Biochemist: The site on this DUF1904 domain-containing protein is mostly helical and mixes acidic, basic and greasy side chains. How does a nanobody cover the greasy ones without stranding the charges?

The target sequence: MPHIIFRGIDVADVKEIEKPMVQEISSIVNCPVDHFTVEWTPTLFISGGVENTGGYPFVTINWFKRSRDQQDDVAKVVTKIVLDLGYSDVCVYFNELDPTAYYENGVHY

The starting nanobody: QVQLQESGGGLVQAGGSLRLSCAVSGITSSIDADYWYRQAPGKQRELVAIIFSSGRTFYADSAKGRFTISRDNTKNTVYLQMDNLKPEDTAVYYCNAFAGSTNYWGQGTQVTVSS

Predicted starting complex, target first:
Amino acid sequence: MPHIIFRGIDVADVKEIEKPMVQEISSIVNCPVDHFTVEWTPTLFISGGVENTGGYPFVTINWFKRSRDQQDDVAKVVTKIVLDLGYSDVCVYFNELDPTAYYENGVHY
Amino acid sequence: QVQLQESGGGLVQAGGSLRLSCAVSGITSSIDADYWYRQAPGKQRELVAIIFSSGRTFYADSAKGRFTISRDNTKNTVYLQMDNLKPEDTAVYYCNAFAGSTNYWGQGTQVTVSS
Repeated sequence: MPHIIFRGIDVADVKEIEKPMVQEISSIVNCPVDHFTVEWTPTLFISGGVENTGGYPFVTINWFKRSRDQQDDVAKVVTKIVLDLGYSDVCVYFNELDPTAYYENGVHY
Repeated sequence: QVQLQESGGGLVQAGGSLRLSCAVSGITSSIDADYWYRQAPGKQRELVAIIFSSGRTFYADSAKGRFTISRDNTKNTVYLQMDNLKPEDTAVYYCNAFAGSTNYWGQGTQVTVSS
């Protein structure tokens, strides 16, 4: 159920890295690969009043709590994969979901 | 100066074993993870195995159950033990260290598995 959202990166790049990234993260967090969603969000960055400037890869991972060790290793996986594509920067942010606020087909965890 | 030097490659018959080594020197940042990649002729480079600074490991499907990545921190050396080798494992194998948001690459070692 980890939900991974990419901004500030080309959709073609996300398509290329999606499968190997999920396989690596799945191994770290012991979550089946078919429980992951990977999303790309087109984003218009604004800097100095100018559109489409000042952006960089920003990756949000929404998940149920994991150990700090697992979180650190996942951040390293995502960071390396994005930098290997040729981006100069990447930020990874983890958003811990409250299970009692997460509903699947009308039933929360 | 950063140096990654691979060794242990060579020619081996199918079913055999090889142990690759990667001696790492000159990296001043904390190493986040060490990697083995391989590239067969006419194919894209592919990930084989990872060892994270936490000690966790990852193996690509083609390597699971046959290959073992390890690290000796006192020697600053990363190993890839390759067992039950197949002709499909023929490739140049590269070590890679990721530290301080920087990739450091070795020059590669040839592994050739004859049928």

Structural biologist: That is the puzzle. Every structure and binding verdict here is a prediction, untested by experiment. Numbering runs sequentially along each chain, with no antibody scheme. All mutations are in the binder, and each step is compared with the parent sequence, the best so far.

Biochemist: What about F52S, in CDR2?

Structural biologist: F52 rests against target I28, D73 and V77. The mutation is expected to hurt badly. No reliable pose emerges, probably because serine leaves that largely hydrophobic patch uncovered with nothing to compensate.

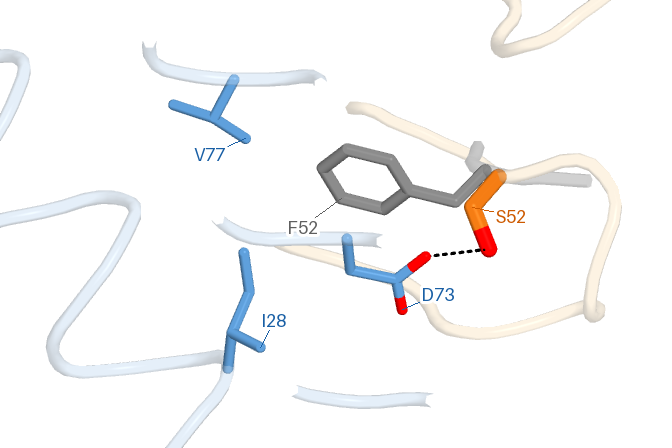
F52S beside target I28, D73 and V77, with the old side chain gray, the new one orange and target residues blue. In every panel, a dashed line is a polar contact in that particular model; the description keeps to bonds found in a majority of the models.

Biochemist: And F58Y, in the same loop?

Structural biologist: F58 lies against target Q23, E24 and S27. Tyrosine comes out ahead in the prediction and joins the parent sequence. The pose shifts: Y58 meets target S27 and I28 and hydrogen-bonds to D73, while the binder's framework Y37 bonds to target E24. Some earlier packing is lost, but the added hydroxyl plausibly anchors the new arrangement.

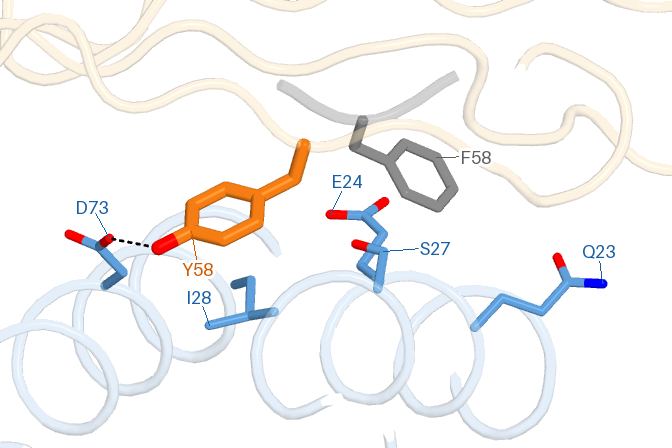
F58Y with target Q23, E24, S27, I28 and D73.

Biochemist: How does A33L/F98W/N103S fare?

Structural biologist: A33 in CDR1 has no lasting contact. In CDR3, F98 covers target T79, K80 and L83, and N103 hydrogen-bonds to K80 and touches D84. The trio outperforms in silico and is carried forward. L33 reaches target K76 and K80, W98 lies on K80, and S103 hydrogen-bonds to D84. Binder Y35 also gains a bond to target E24. Covering the lysines' hydrocarbon stems may help, though no single mutation can take the credit.

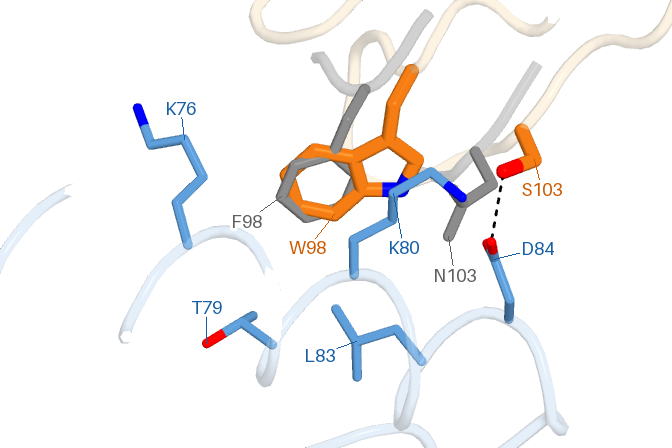
F98W and N103S with target K76, T79, K80, L83 and D84.

Biochemist: Next, L33W/R56K/Y59S?

Structural biologist: L33 sits on those two lysines. In CDR2, R56 forms salt bridges with target D69 and D73, and Y59 grazes target S27. This variant is far less likely to bind, by the model, and finds no dependable pose. Tryptophan may crowd the lysines, or K56 may bridge the two acids less well than arginine's broad guanidinium.

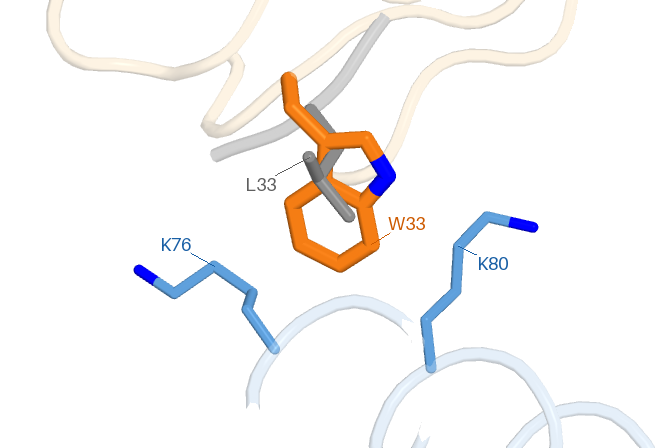
L33W, overlaid on the parent's pose, with target K76 and K80.

Biochemist: What does G100D do?

Structural biologist: G100, in CDR3, has no persistent partner on the target. The prediction is essentially level, so the parent stays. Aspartate finds no partner either, which probably explains the indifference.

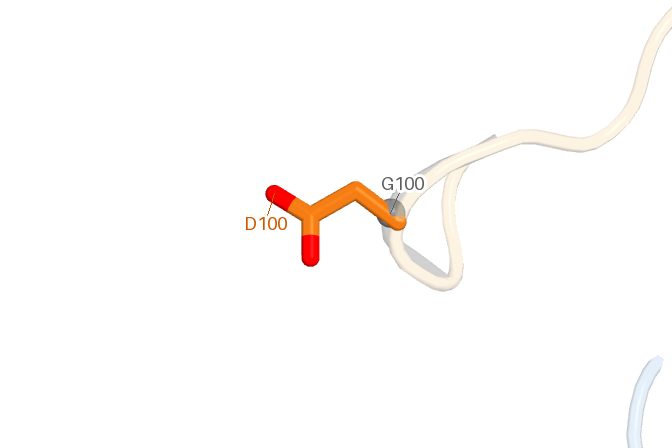
G100D, with no target residue near enough to draw.

Biochemist: Take Y35R/F52Y/Y58I.

Structural biologist: Y35, in CDR1, hydrogen-bonds to target E24 and leans on K80. F52 now touches target D73, K76 and V77, and Y58 holds S27, I28 and D73. The combination falls far behind in the prediction, with no trustworthy pose. Losing both tyrosines' hydrogen bonds is a plausible cause, as is arginine arriving near target K80.

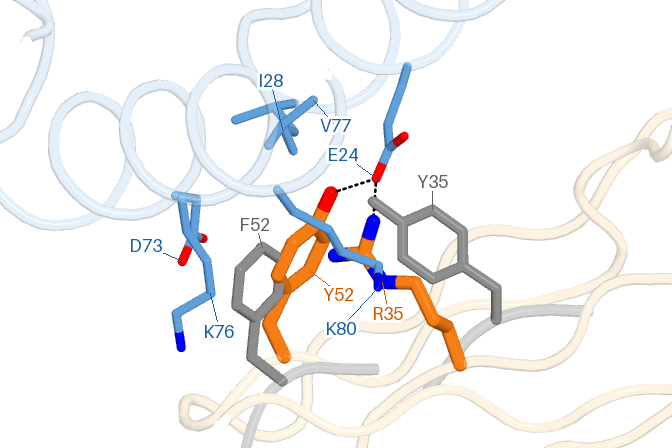
F52Y and Y35R with target E24, I28, D73, K76, V77 and K80.

Biochemist: And L33S/F52L/S103T?

Structural biologist: L33 and F52 together cover target K76, V77 and K80, while S103 bonds to D84. It underperforms heavily in silico. The model cannot settle on a pose, perhaps because shrinking two neighboring hydrophobic side chains removes too much packing.

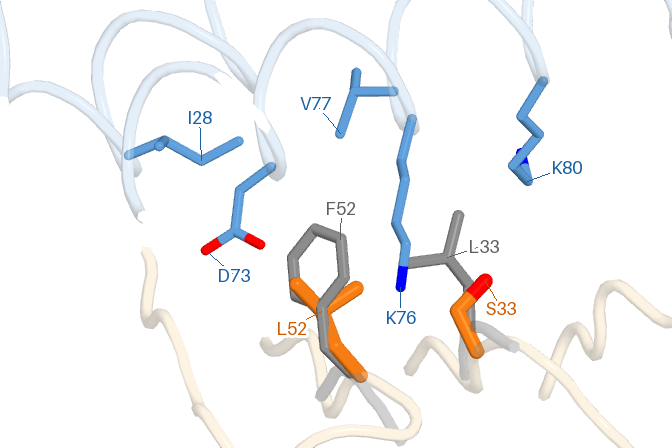
F52L and L33S with target I28, D73, K76, V77 and K80.

Biochemist: How about Y58R/Y59V/S103T?

Structural biologist: Y58 and S103 hydrogen-bond to target D73 and D84 respectively, and Y59 only brushes S27. These mutations are expected to hurt severely, leaving no credible pose. Arginine could pair with an acid in principle, but may replace the ring poorly against target I28. The other two mutations could also contribute.

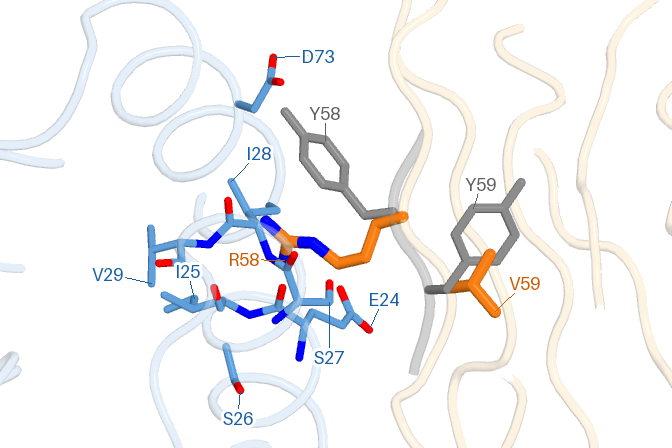
Y58R and Y59V, overlaid on the parent's pose, near target E24, S27, I28 and D73.

Biochemist: What happens with S101L?

Structural biologist: S101, in CDR3, just reaches target L83. Predicted binding is about unchanged, and the mutation is not kept. Leucine does pack against L83, but binder L33 loses target K76, so gain and loss may cancel.

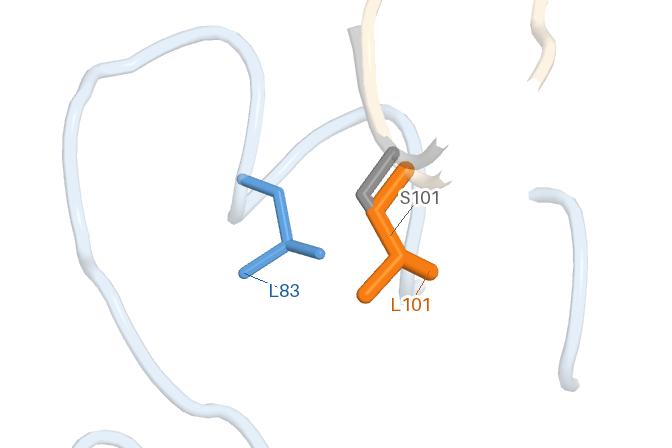
S101L beside target L83.

Biochemist: And Y59D?

Structural biologist: Y59 has only its glancing contact with target S27. Aspartate makes binding much less likely, by the model, and no convincing pose remains. The contacts don't explain this. The tyrosine might support the binder's own structure, or a negative charge might be unwelcome here.

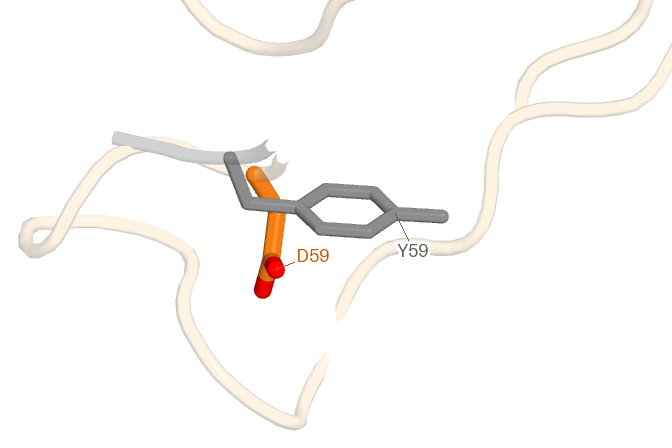
Y59D, overlaid on the parent's pose, with no target residue near enough to draw.

Biochemist: What of F52T/S54E/G55D, all in CDR2?

Structural biologist: F52 lies on target D73, K76 and V77, while S54 and G55 make no regular contact. The set is expected to help, and becomes the parent sequence. T52 only skims D73, but binder L33 extends onto V77. E54 forms a salt bridge with target K76, and D55 stays unengaged. Like charges also approach each other, E54 near target D73 and binder R56 near K76. The bridge and repacking may outweigh that, making up for the ring in a way F52S alone could not.

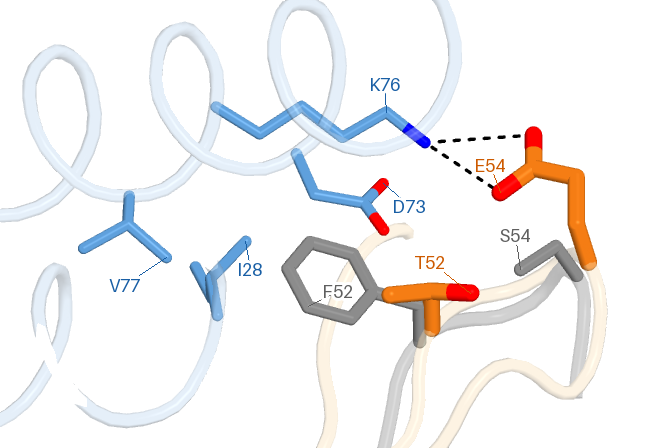
F52T and S54E with target I28, D73, K76 and V77.

Biochemist: Then T52Y?

Structural biologist: T52 has just that light touch on target D73. Tyrosine comes out far behind in the prediction, without a reliable pose. The remodelled loop may no longer accommodate a ring there.

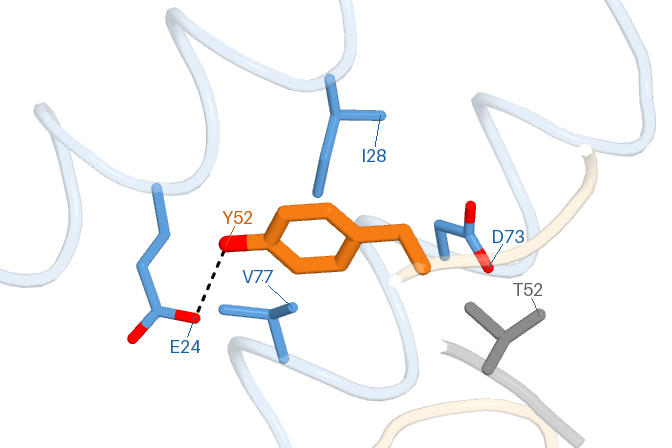
T52Y with target E24, I28, D73 and V77.

Biochemist: Where does Y35H/Y59V/W98L land?

Structural biologist: Y35 engages target E24 and K80, Y59 grazes S27, and W98 covers T79 and K80. This one underperforms in silico. H35 keeps the bond to E24 and V59 still grazes S27, but L98 misses T79 and binder L33 loses K80. Smaller side chains probably cover this helix less well, despite new contacts from binder Y37 and N96.

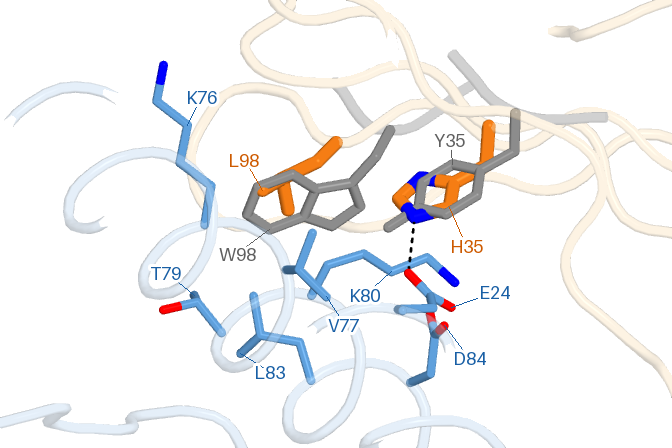
Y35H and W98L near target E24, T79, K80 and L83.

Biochemist: And T52F, restoring the original residue?

Structural biologist: Again the threonine being replaced scarcely meets target D73. The reversion is expected to hurt greatly. F52 packs against target I28 and V77, but the pose shifts. Despite new polar contacts elsewhere, binder L33 loses target V77 and K80, and Y37 loses its bond to E24. With E54 and D55 present, the ring seems to displace a better arrangement.

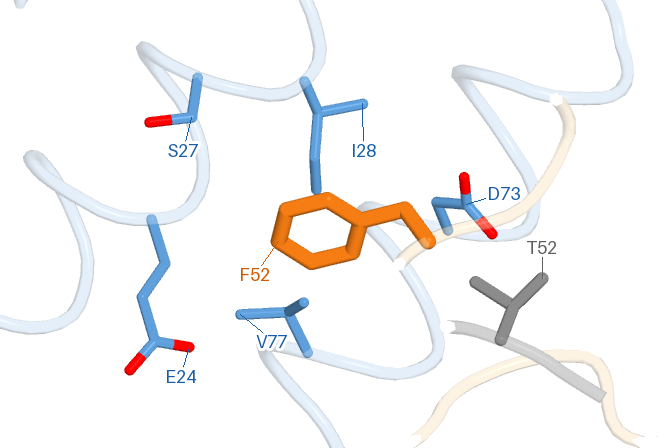
T52F with target E24, S27, I28, D73 and V77.

Biochemist: What about Y58M?

Structural biologist: Y58 rests on target S27 and I28 and hydrogen-bonds to D73. By the model, the mutant is far less likely to bind, and its placement is uncertain. Methionine is hydrophobic but offers neither a flat ring nor a hydroxyl, and this position probably uses both.

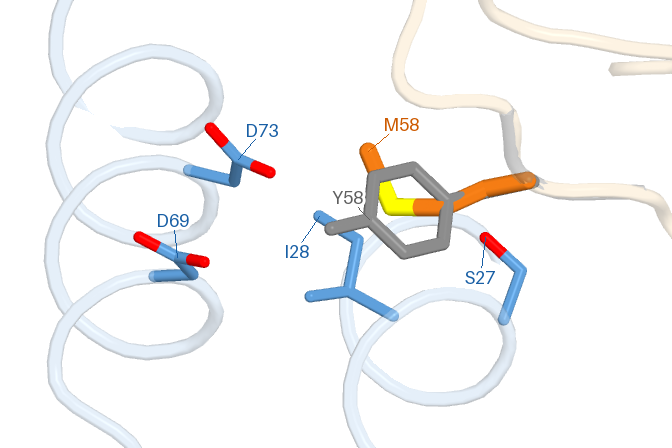
Y58M, overlaid on the parent's pose, with target S27, I28, D69 and D73.

Biochemist: How does T52Y/N96G/S101L do?

Structural biologist: The old residues touch target D73, K80 and L83 respectively, all faintly. The prediction puts it far behind. Y52 hydrogen-bonds to target E24 and packs on I28, D73 and V77, L101 meets L83, and G96 has no steady partner. But the pose moves, pulling binder L33 off K76 and V77 and breaking Y35's bond to E24. The ring may again be gaining contacts at its neighbors' expense.

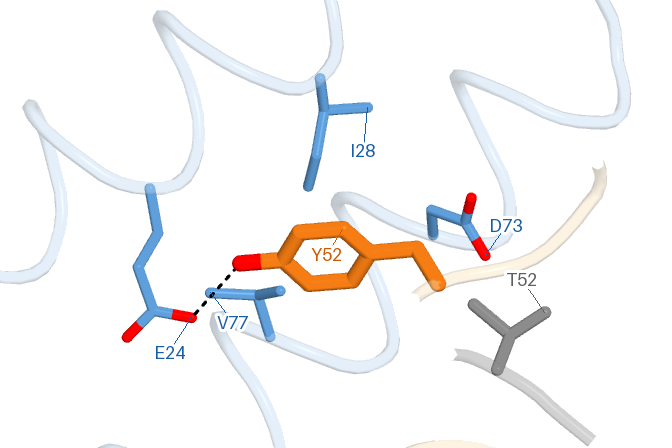
T52Y with target E24, I28, D73 and V77.

Biochemist: And I50H/S53V/Y59H?

Structural biologist: In CDR2, I50 presses on target E24, while S53 and Y59 skim K76 and S27. The variant underperforms sharply in silico. H50 touches target E24 and I28, V53 makes no lasting contact, and H59 still skims S27. Binder E54 loses its salt bridge to K76 and L33 loses V77, which may account for the decline, though the responsible mutation is unclear.

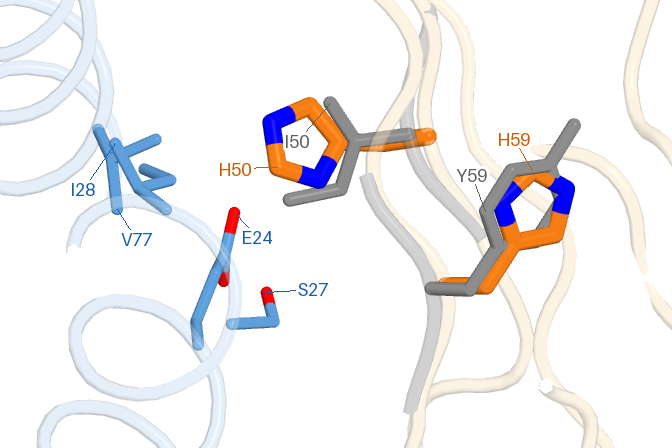
I50H and Y59H with target E24, S27, I28 and V77.

Biochemist: What about R56K/Y58W/S103T?

Structural biologist: R56 bridges target D69 and D73, Y58 contacts S27, I28 and D73, and S103 bonds to D84. Together the mutations are expected to hurt badly, and no dependable pose appears. Each looks conservative, but two alter partners of target D73 at once, and tryptophan cannot put a hydroxyl where tyrosine does.

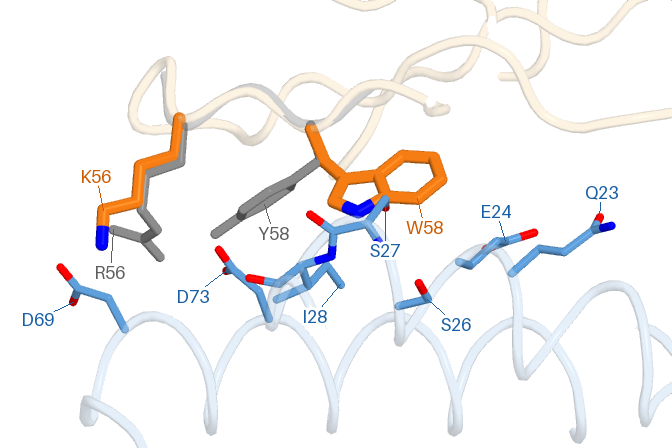
R56K and Y58W, overlaid on the parent's pose, near target S27, I28, D69 and D73.

Biochemist: Which design is best overall?

Structural biologist: The one carrying A33L/F52T/S54E/G55D/F58Y/F98W/N103S. It comes out far ahead of the start in the prediction, with a confidently modelled interface.

Its sequence: QVQLQESGGGLVQAGGSLRLSCAVSGITSSIDLDYWYRQAPGKQRELVAIITSEDRTYYADSAKGRFTISRDNTKNTVYLQMDNLKPEDTAVYYCNAWAGSTSYWGQGTQVTVSS

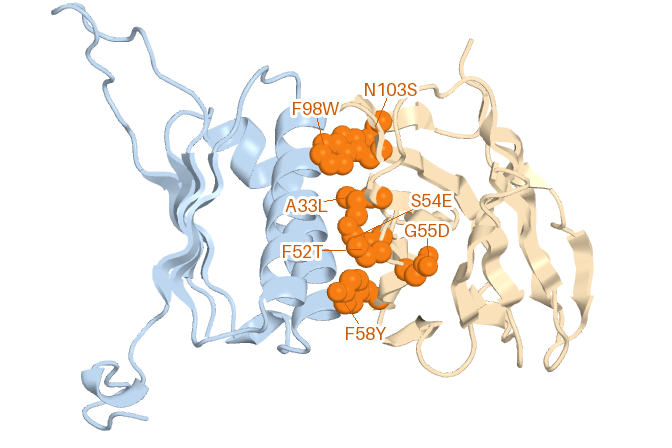
The final complex, with the target pale blue, the binder pale orange and side chains that differ from the start as orange spheres.

Biochemist: So what does this target want from a binder?

Structural biologist: The predictions favor side chains that combine packing with polar pairing. The clearest case is tyrosine at binder 58, covering target S27 and I28 while bonding to D73. Binder Y35 and Y37 hydrogen-bond to target E24, with L47 and I50 packed against it. Hydrophobic L33 and W98 cover target K76, V77, T79 and K80 between them. Binder R56 pairs with target D69 and D73, E54 with K76, and the small polar S103 with D84. Apart from Y58, these preferences rest on modelled contacts and combined mutations, so they are less certain.

The predictions argue against giving up that tyrosine, placing aspartate at binder 59, or shrinking 52 to serine without compensation. Once E54 and D55 are present, they favor threonine at 52 over an aromatic ring. An acid at 100 or a leucine at 101 brings no predicted gain: an added contact seems worthwhile only when the existing ones survive it.